Mutating an antibody Fv against a Matrin-type domain-containing protein

Target, from Aegilops tauschii subsp. strangulata, possibly a single domain of the protein: SCQEFKCEICGNHSYWGRRAYERHFKEWRHQHGMRCLGIPNTKNFNEITSIKEATALWERIQAKQGQNKWRPDLEEEYEDKDGNIYNKKTYTDLQRQGLI

Starting Fv: VH: DVQLQESGPSLVKPSQTLSLTCSVTGDSITSDVWSWIRKFPGNRLEYMGYVESPDSTYYNPSLKSRISITRDTSKNQYYLDLNSVTTEDTATYYCANFFLSYWGQGTLVTVSA VL: DIVLTQSPATLSVTPGNSVSLSCRASQSILLAVHWYQQKSHESPRLLIKYATESVSGIPSRFRGRGRGTRFRLSINSVETEDFGMYFCQQMLQLPLTFGGGTKLEIK

The two are predicted to dock like this:
Amino acid sequence: SCQEFKCEICGNHSYWGRRAYERHFKEWRHQHGMRCLGIPNTKNFNEITSIKEATALWERIQAKQGQNKWRPDLEEEYEDKDGNIYNKKTYTDLQRQGLI
Amino acid sequence: DVQLQESGPSLVKPSQTLSLTCSVTGDSITSDVWSWIRKFPGNRLEYMGYVESPDSTYYNPSLKSRISITRDTSKNQYYLDLNSVTTEDTATYYCANFFLSYWGQGTLVTVSA
Amino acid sequence: DIVLTQSPATLSVTPGNSVSLSCRASQSILLAVHWYQQKSHESPRLLIKYATESVSGIPSRFRGRGRGTRFRLSINSVETEDFGMYFCQQMLQLPLTFGGGTKLEIK
């Protein structure tokens, strides 16, 4: 009988048997999922199927290597009723103050 | 370079089956996951489904059980069968890979009595 | 299904000017958005993948940005060949879905 392995990064896709599970970390579904998270699919992430764990590990790797390059093109954007664009901090602050 | 080309009838009568072929050149059909997409009059695009292997397919629930997508590795082709068509199925049909980075030229299929 | 809402529906621009096209998702799609151009009588052409990644053969004036639910495609110094339809498309969840499109036209 084949044991079922699920991968959250692959959208909870099921892999049947240890061999299929171990190979899937290099296959298109997993690579795609990691790309959606913005995380490079390196060997450091083998055996990680949790989005939370992958994200936490990636943050630690970036902090350790001093590679916290600011990427304004990847920041979340928030828009008020007048079409003005803010980052999360500014939007939250203005909303809390009742200014938007 | 990967190229995709749709072929099949341009006119289908209501209640019949719409059958299209996508010919893939420049790569093996087993090296990717292959999709069908259609574009309705008015510029609305709809993802129809994909085939990865005989046992790994996906069909958009909006098409219910009317759709079948299959492939033939010896001919390097994959196919769309859409049953019981109505005039609402009139659209330009495209084949593409899963990530939608390679598209065929599209073929207009009109469903009319 | 994840709904993508593109705005504006039509954008008129004089060649040489820059524009920004918006795509909003009904729920977070992380970085899983692709952008396409479709000119009259042509198939869609992939411009940007995974929100910000460039595609080989696409002019650098096309830039993507955003994550989560709000995304934009920028075209710096619009050229005459850029007029046509632009679609965003989400790749996070099946069925894959497309925005309704933005028509970029000459002013």
């Amino acid at each position: 009988s084949c044991q079922e392995f699920k991968c959250e990064i692959c959208g909870n896709h099921s892999y049947w048997g240890r061999r299929a599970y171990e190979r899937h970390f290099k296959e298109w579904r997993h690579q795609h999922g990691m790309r959606c998270l913005g995380i490079p699919n390196t060997k450091n992430f083998n055996e990680i199927t949790s989005i939370k764990e992958a994200t936490a590990l990636w943050e630690r790797i970036q902090a350790k290597q001093g590679q916290n390059k600011w990427r304004p093109d990847l920041e979340e954007e928030y828009e008020d009723k007048d079409g003005n664009i803010y980052n999360k901090k500014t939007y939250t602050d203005l909303q809390r103050q009742g200014l938007i | 370079d990967v190229q995709l080309q749709e072929s099949g009838p341009s006119l289908v009568k209501p209640s019949q089956t719409l059958s299209l072929t996508c010919s893939v050149t420049g790569d093996s059909i087993t090296s990717d996951v292959w999709s069908w997409i259609r574009k309705f009059p008015g510029n609305r695009l709809e993802y129809m489904g994909y085939v990865e292997s005989p046992d790994s397919t996906y069909y958009n629930p909006s098409l219910k059980s009317r759709i079948s997508i299959t492939r033939d590795t010896s001919k390097n082709q994959y196919y769309l069968d859409l049953n019981s068509v109505t005039t609402e199925d009139t659209a330009t049909y495209y084949c593409a890979n899963f990530f939608l980075s390679y598209w065929g030229q599209g073929t207009l299929v009109t469903v009319s009595a | 299904d994840i709904v993508l809402t593109q705005s504006p529906a039509t954008l008129s621009v004089t060649p040489g000017n820059s524009v920004s096209l918006s795509c909003r998702a009904s729920q977070s799609i992380l970085l899983a958005v692709h952008w396409y151009q479709q000119k009259s009588h042509e198939s869609p052409r992939l411009l940007i993948k995974y929100a910000t990644e460039s595609v080989s053969g696409i002019p650098s004036r096309f830039r993507g940005r955003g994550r989560g639910t709000r995304f934009r495609l920028s075209i710096n110094s619009v050229e005459t060949e850029d007029f046509g339809m632009y679609f965003c498309q989400q790749m996070l969840q099946l069925p894959l879905t497309f925005g309704g499109g933005t028509k970029l036209e000459i002013k």

The site has two main patches. On a helical stretch of the target, Trp28 and Arg29 meet the heavy chain, while His32, Arg35 and Cys36 mostly meet the light chain CDRs. An acidic stretch from Pro72 to Glu79 faces arginines of the light framework.

Antibody residues are always marked heavy or light, and all others belong to the target. Numbering is sequential along each chain and follows no antibody scheme. All structures and outcomes here are computed, with nothing measured at the bench. Each variant is made from the current lead, initially the starting Fv.

Light L31I ranks lower than the starting Fv. In CDR-L1, light Leu31 makes a backbone-to-backbone hydrogen bond with Cys36 and rests against Leu74. Isoleucine touches Cys36 and Gly38 but loses both original interactions. Branching close to the backbone may fit poorly here.

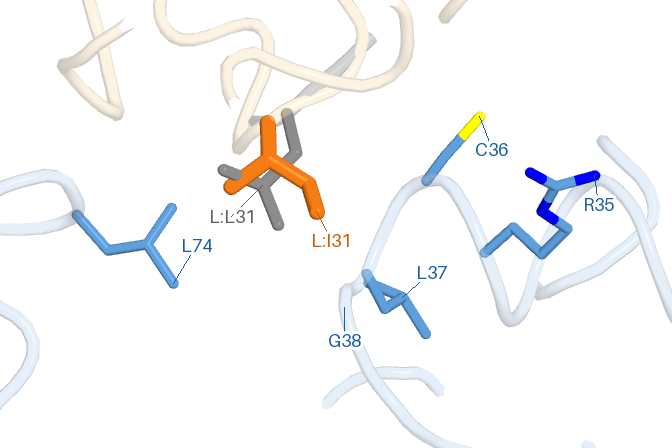
Light L31I near target Cys36, Gly38 and Leu74, with the old side chain gray, the new one orange and target residues blue. In every panel, a dashed line is a polar contact in that particular model; the text goes by what most predictions agree on, which may be fewer bonds.

Light Y50E, T52G and M91R together score far below the current lead. Light Tyr50 hydrogen-bonds to His32 and lies against it and Arg35, light Thr52 contacts Asp73 and Leu74, and light Met91 also engages His32. The variant cannot be placed reliably on the target, so its contacts are unknown and no single mutation can be blamed.

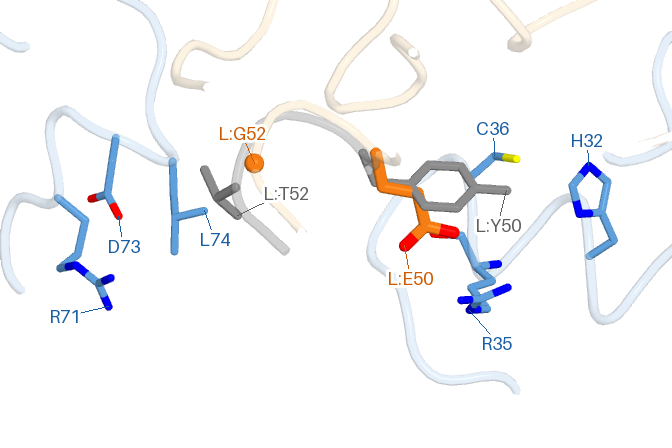
Light Y50E and T52G with target His32, Arg35, Asp73 and Leu74.

Light Y50E with light E53D ranks far lower. This removes the ring beside His32 and shortens the acid that pairs with Arg35, and again no dependable complex emerges. Both variants containing light Y50E fare badly, suggesting that a negative charge cannot replace the ring even near an arginine, although neither isolates it.

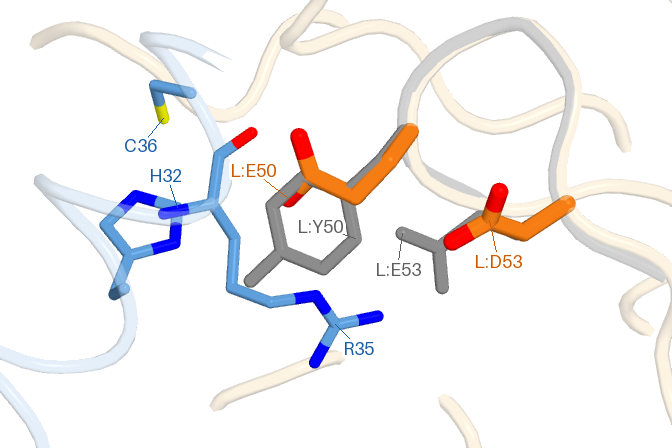
Light Y50E and E53D, laid onto the earlier design's pose, beside target His32, Arg35 and Cys36.

Heavy V33P, Y50K and F99I rank about level with the current lead and are not kept. Proline preserves the valine's packing on Trp28. Lysine trades a hydrogen bond to Arg29 for a like charge nearby, and isoleucine loses the phenylalanine's contacts with Trp28 and His32. New interactions may compensate: heavy Phe98 reaches His32, and light Thr52 hydrogen-bonds to Arg71.

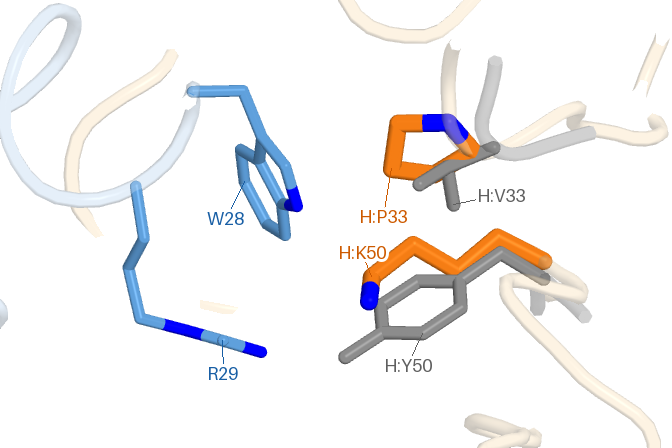
Heavy V33P and Y50K beside target Trp28 and Arg29.

Light M91L with light L96Y scores above the starting Fv and becomes the current lead. In CDR-L3, light Leu91 keeps the backbone hydrogen bond to His32, though without the methionine's packing. Light Tyr96 just grazes His32, where leucine had no stable contact, and light Tyr50 now also meets Cys36. These small shifts do not reveal which mutation helps.

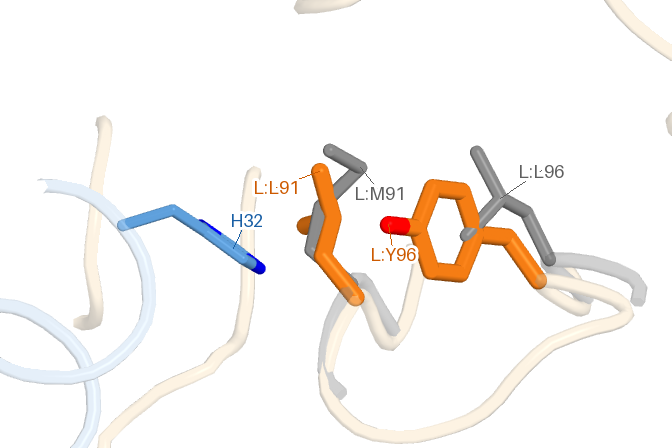
Light M91L and L96Y around target His32.

With light L31V and L91Q, the variant ranks lower. Valine retains the backbone hydrogen bond to Cys36 and packs there, but no longer reaches Leu74. Glutamine keeps the backbone bond to His32 and adds packing against it, as does heavy Phe98. Losing Leu74, which also happens with light L31I, is a plausible cost, though the glutamine may contribute.

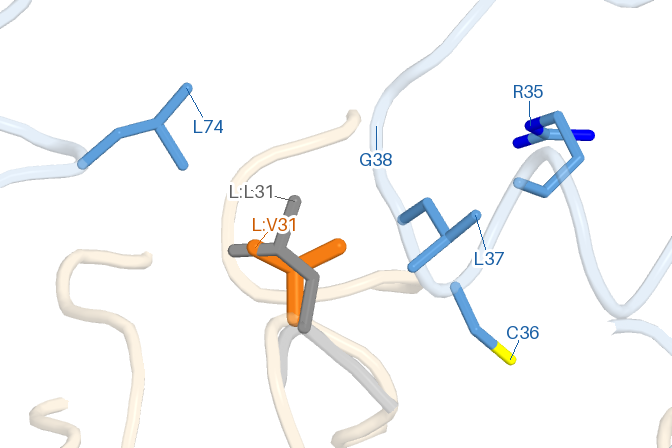
Light L31V with target Cys36 and Leu74.

Heavy F98V ranks higher and is carried forward. This CDR-H3 position contacts Trp28 with either side chain, but with valine present, heavy Tyr50 and heavy Phe99 gain packing on Trp28 relative to the previous lead. The smaller residue may let its aromatic neighbours settle around the indole.

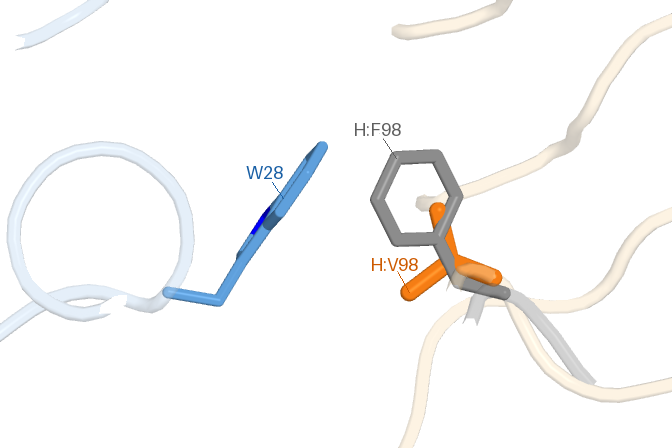
Heavy F98V next to target Trp28.

Heavy F99V with light L31F and E53V scores far below the current lead. Heavy Val99 loses hold of Trp28 and His32. Light Phe31 keeps its backbone bond but leaves Leu74 for Cys36, Leu37 and Gly38, and light Val53 only brushes Arg35 in place of a salt bridge. Heavy Glu52 also stops packing on Trp28, and light Thr52 on Asp73, so the cost may be spread across the interface.

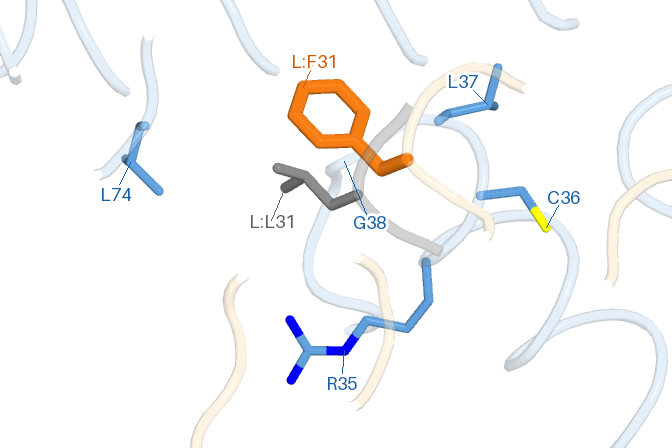
Light L31F among target Cys36, Leu37, Gly38 and Leu74.

Combining heavy F99N with light A32S gives a variant that ranks far lower. Asparagine does not maintain the ring's contacts with Trp28 and His32, and serine scarcely reaches Cys36, against which alanine sat. Both swaps put polar groups where nonpolar ones packed, which probably outweighs a new salt bridge from light Arg24 to Glu79.

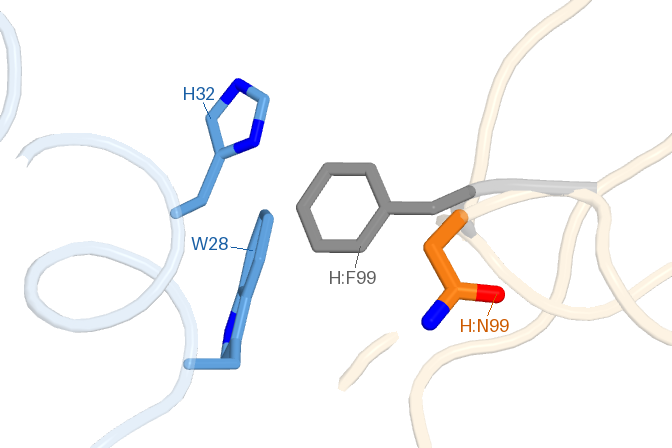
Heavy F99N with target Trp28 and His32.

Heavy S56K with light L30Y and E53Q scores above the current lead and replaces it. Light Tyr30 lies against Leu37 and Ile51, whereas leucine met Cys36. Heavy Lys56 has no lasting contact, where serine grazed Arg29. Light Gln53 gives up the salt bridge to Arg35, but the like charge of light Lys49 is no longer near that arginine either. Light Leu92 loses contact with Cys36. The tyrosine's reach onto a hydrophobic patch is a possible source of the gain, though the three mutations arrive together.

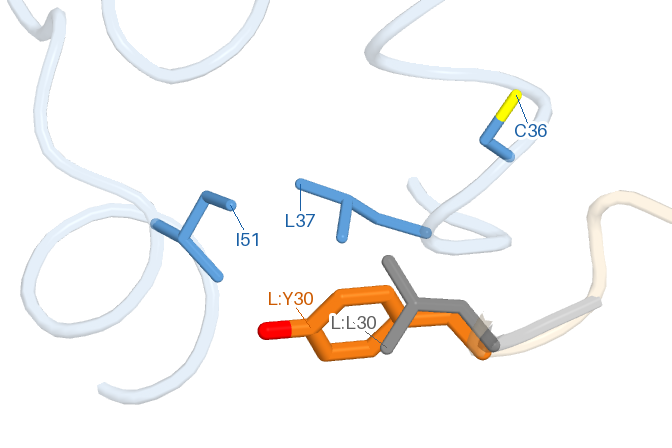
Light L30Y beside target Cys36, Leu37 and Ile51.

Heavy V98P ranks lower. Proline loses the valine's contact with Trp28, and heavy Tyr50 stops packing there too. Its constrained backbone may reshape CDR-H3, so being smaller than phenylalanine is apparently not enough.

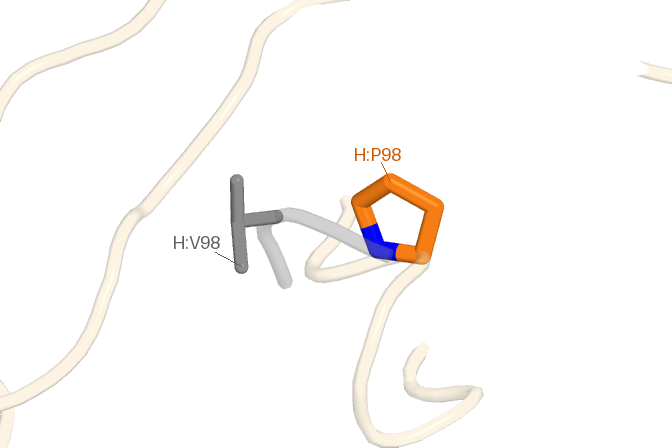
Heavy V98P, with the old binder laid onto the new pose and no target residue close enough to draw.

Light Y30S scores below the current lead. Serine only skims Cys36 and Leu37, leaving the packing on Leu37 and Ile51 unmade. Light Arg70 gains contacts with Glu77 and Glu79, including a salt bridge to the latter, without making up the difference. This single mutation supports the idea that a large side chain is useful at light position 30.

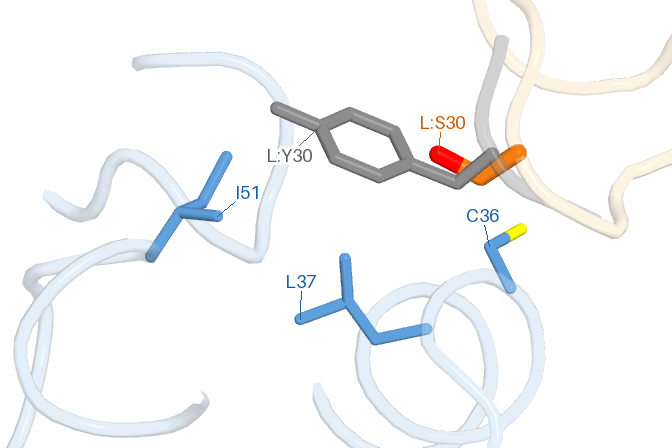
Light Y30S with target Cys36, Leu37 and Ile51.

Heavy V33Y with light T52N and L91Y ranks far lower. In the current lead, heavy Val33 sits against Trp28, light Thr52 against Asp73 and Leu74, and light Leu91 against His32. The added rings might crowd the helix, but the variant's placement is too uncertain for contacts to explain the result.

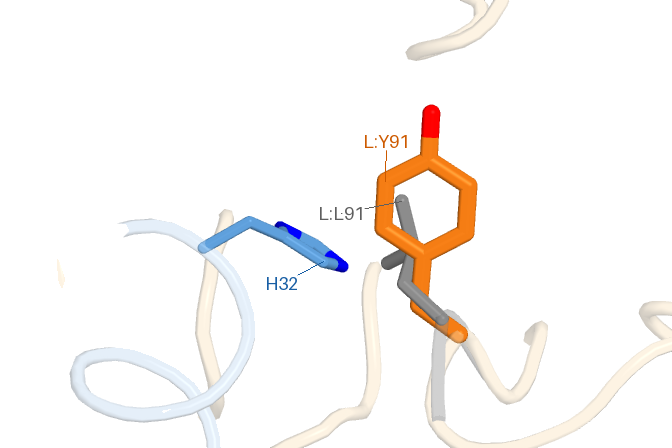
Light L91Y near target His32.

Light Y96N scores below the current lead. The tyrosine's faint touch on His32 disappears, while light Arg70 gains packing and a salt bridge with Glu79. So marginal a loss explains little, and the ring may instead support the neighbouring loops.

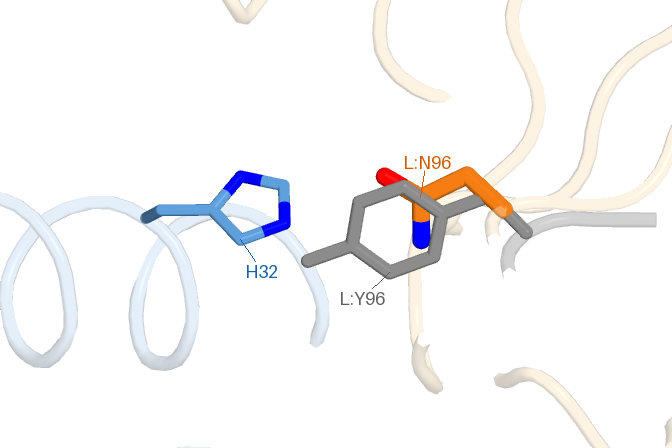
Light Y96N and target His32.

Heavy E52Y and F99N with light L31A rank far lower. Heavy Glu52 normally hydrogen-bonds to Trp28, packs against it and forms a salt bridge with Arg29. That charge is removed along with the heavy Phe99 ring and the light Leu31 side chain that reaches Leu74. The model finds no trustworthy arrangement, and the individual costs cannot be separated.

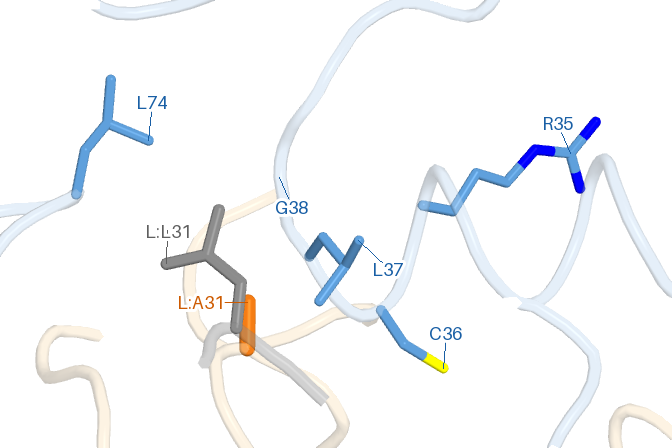
Light L31A near target Cys36 and Leu74.

The best design overall carries heavy S56K and F98V with light L30Y, E53Q, M91L and L96Y. It ranks far higher than the starting Fv, and its interface is predicted with confidence.

Final Fv: VH: DVQLQESGPSLVKPSQTLSLTCSVTGDSITSDVWSWIRKFPGNRLEYMGYVESPDKTYYNPSLKSRISITRDTSKNQYYLDLNSVTTEDTATYYCANVFLSYWGQGTLVTVSA VL: DIVLTQSPATLSVTPGNSVSLSCRASQSIYLAVHWYQQKSHESPRLLIKYATQSVSGIPSRFRGRGRGTRFRLSINSVETEDFGMYFCQQLLQLPYTFGGGTKLEIK

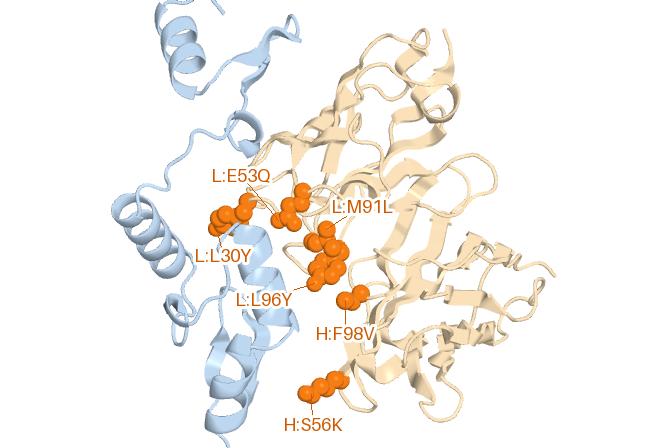
The whole final complex, with the target pale blue, the binder pale orange and side chains that differ from the start as orange spheres.

The predictions favor a binder that fits closely around Trp28 and His32. At Trp28, that means compact valine at heavy 98, an aromatic ring at heavy 99 and a small nonpolar residue at heavy 33, with heavy Glu52 and heavy Tyr50 also making polar contacts to Arg29. At His32, it means light Tyr50 and the backbone of light 91, with tyrosine preferred to asparagine at light 96. Further along, a large ring at light 30 covers Leu37 and Ile51, light Ala32 sits on Cys36, and light Leu31 links the Cys36 backbone to Leu74.

On the acidic stretch, light Thr52 supplies packing, light Arg65, Gly66 and Arg67 hydrogen-bond to the target backbone, and light Arg65 and Arg72 pair with Glu77, although no variant tests these framework residues. The salt bridge to Arg35 appears dispensable, at least alongside the mutations that accompany its loss.

Single mutations argue against isoleucine at light 31, serine at light 30, asparagine at light 96 and proline at heavy 98. Combined mutations suggest, less firmly, avoiding an acid at light 50 or a small polar residue at heavy 99. In these predictions, an extra salt bridge to Glu79 does not make up for packing lost along the helix.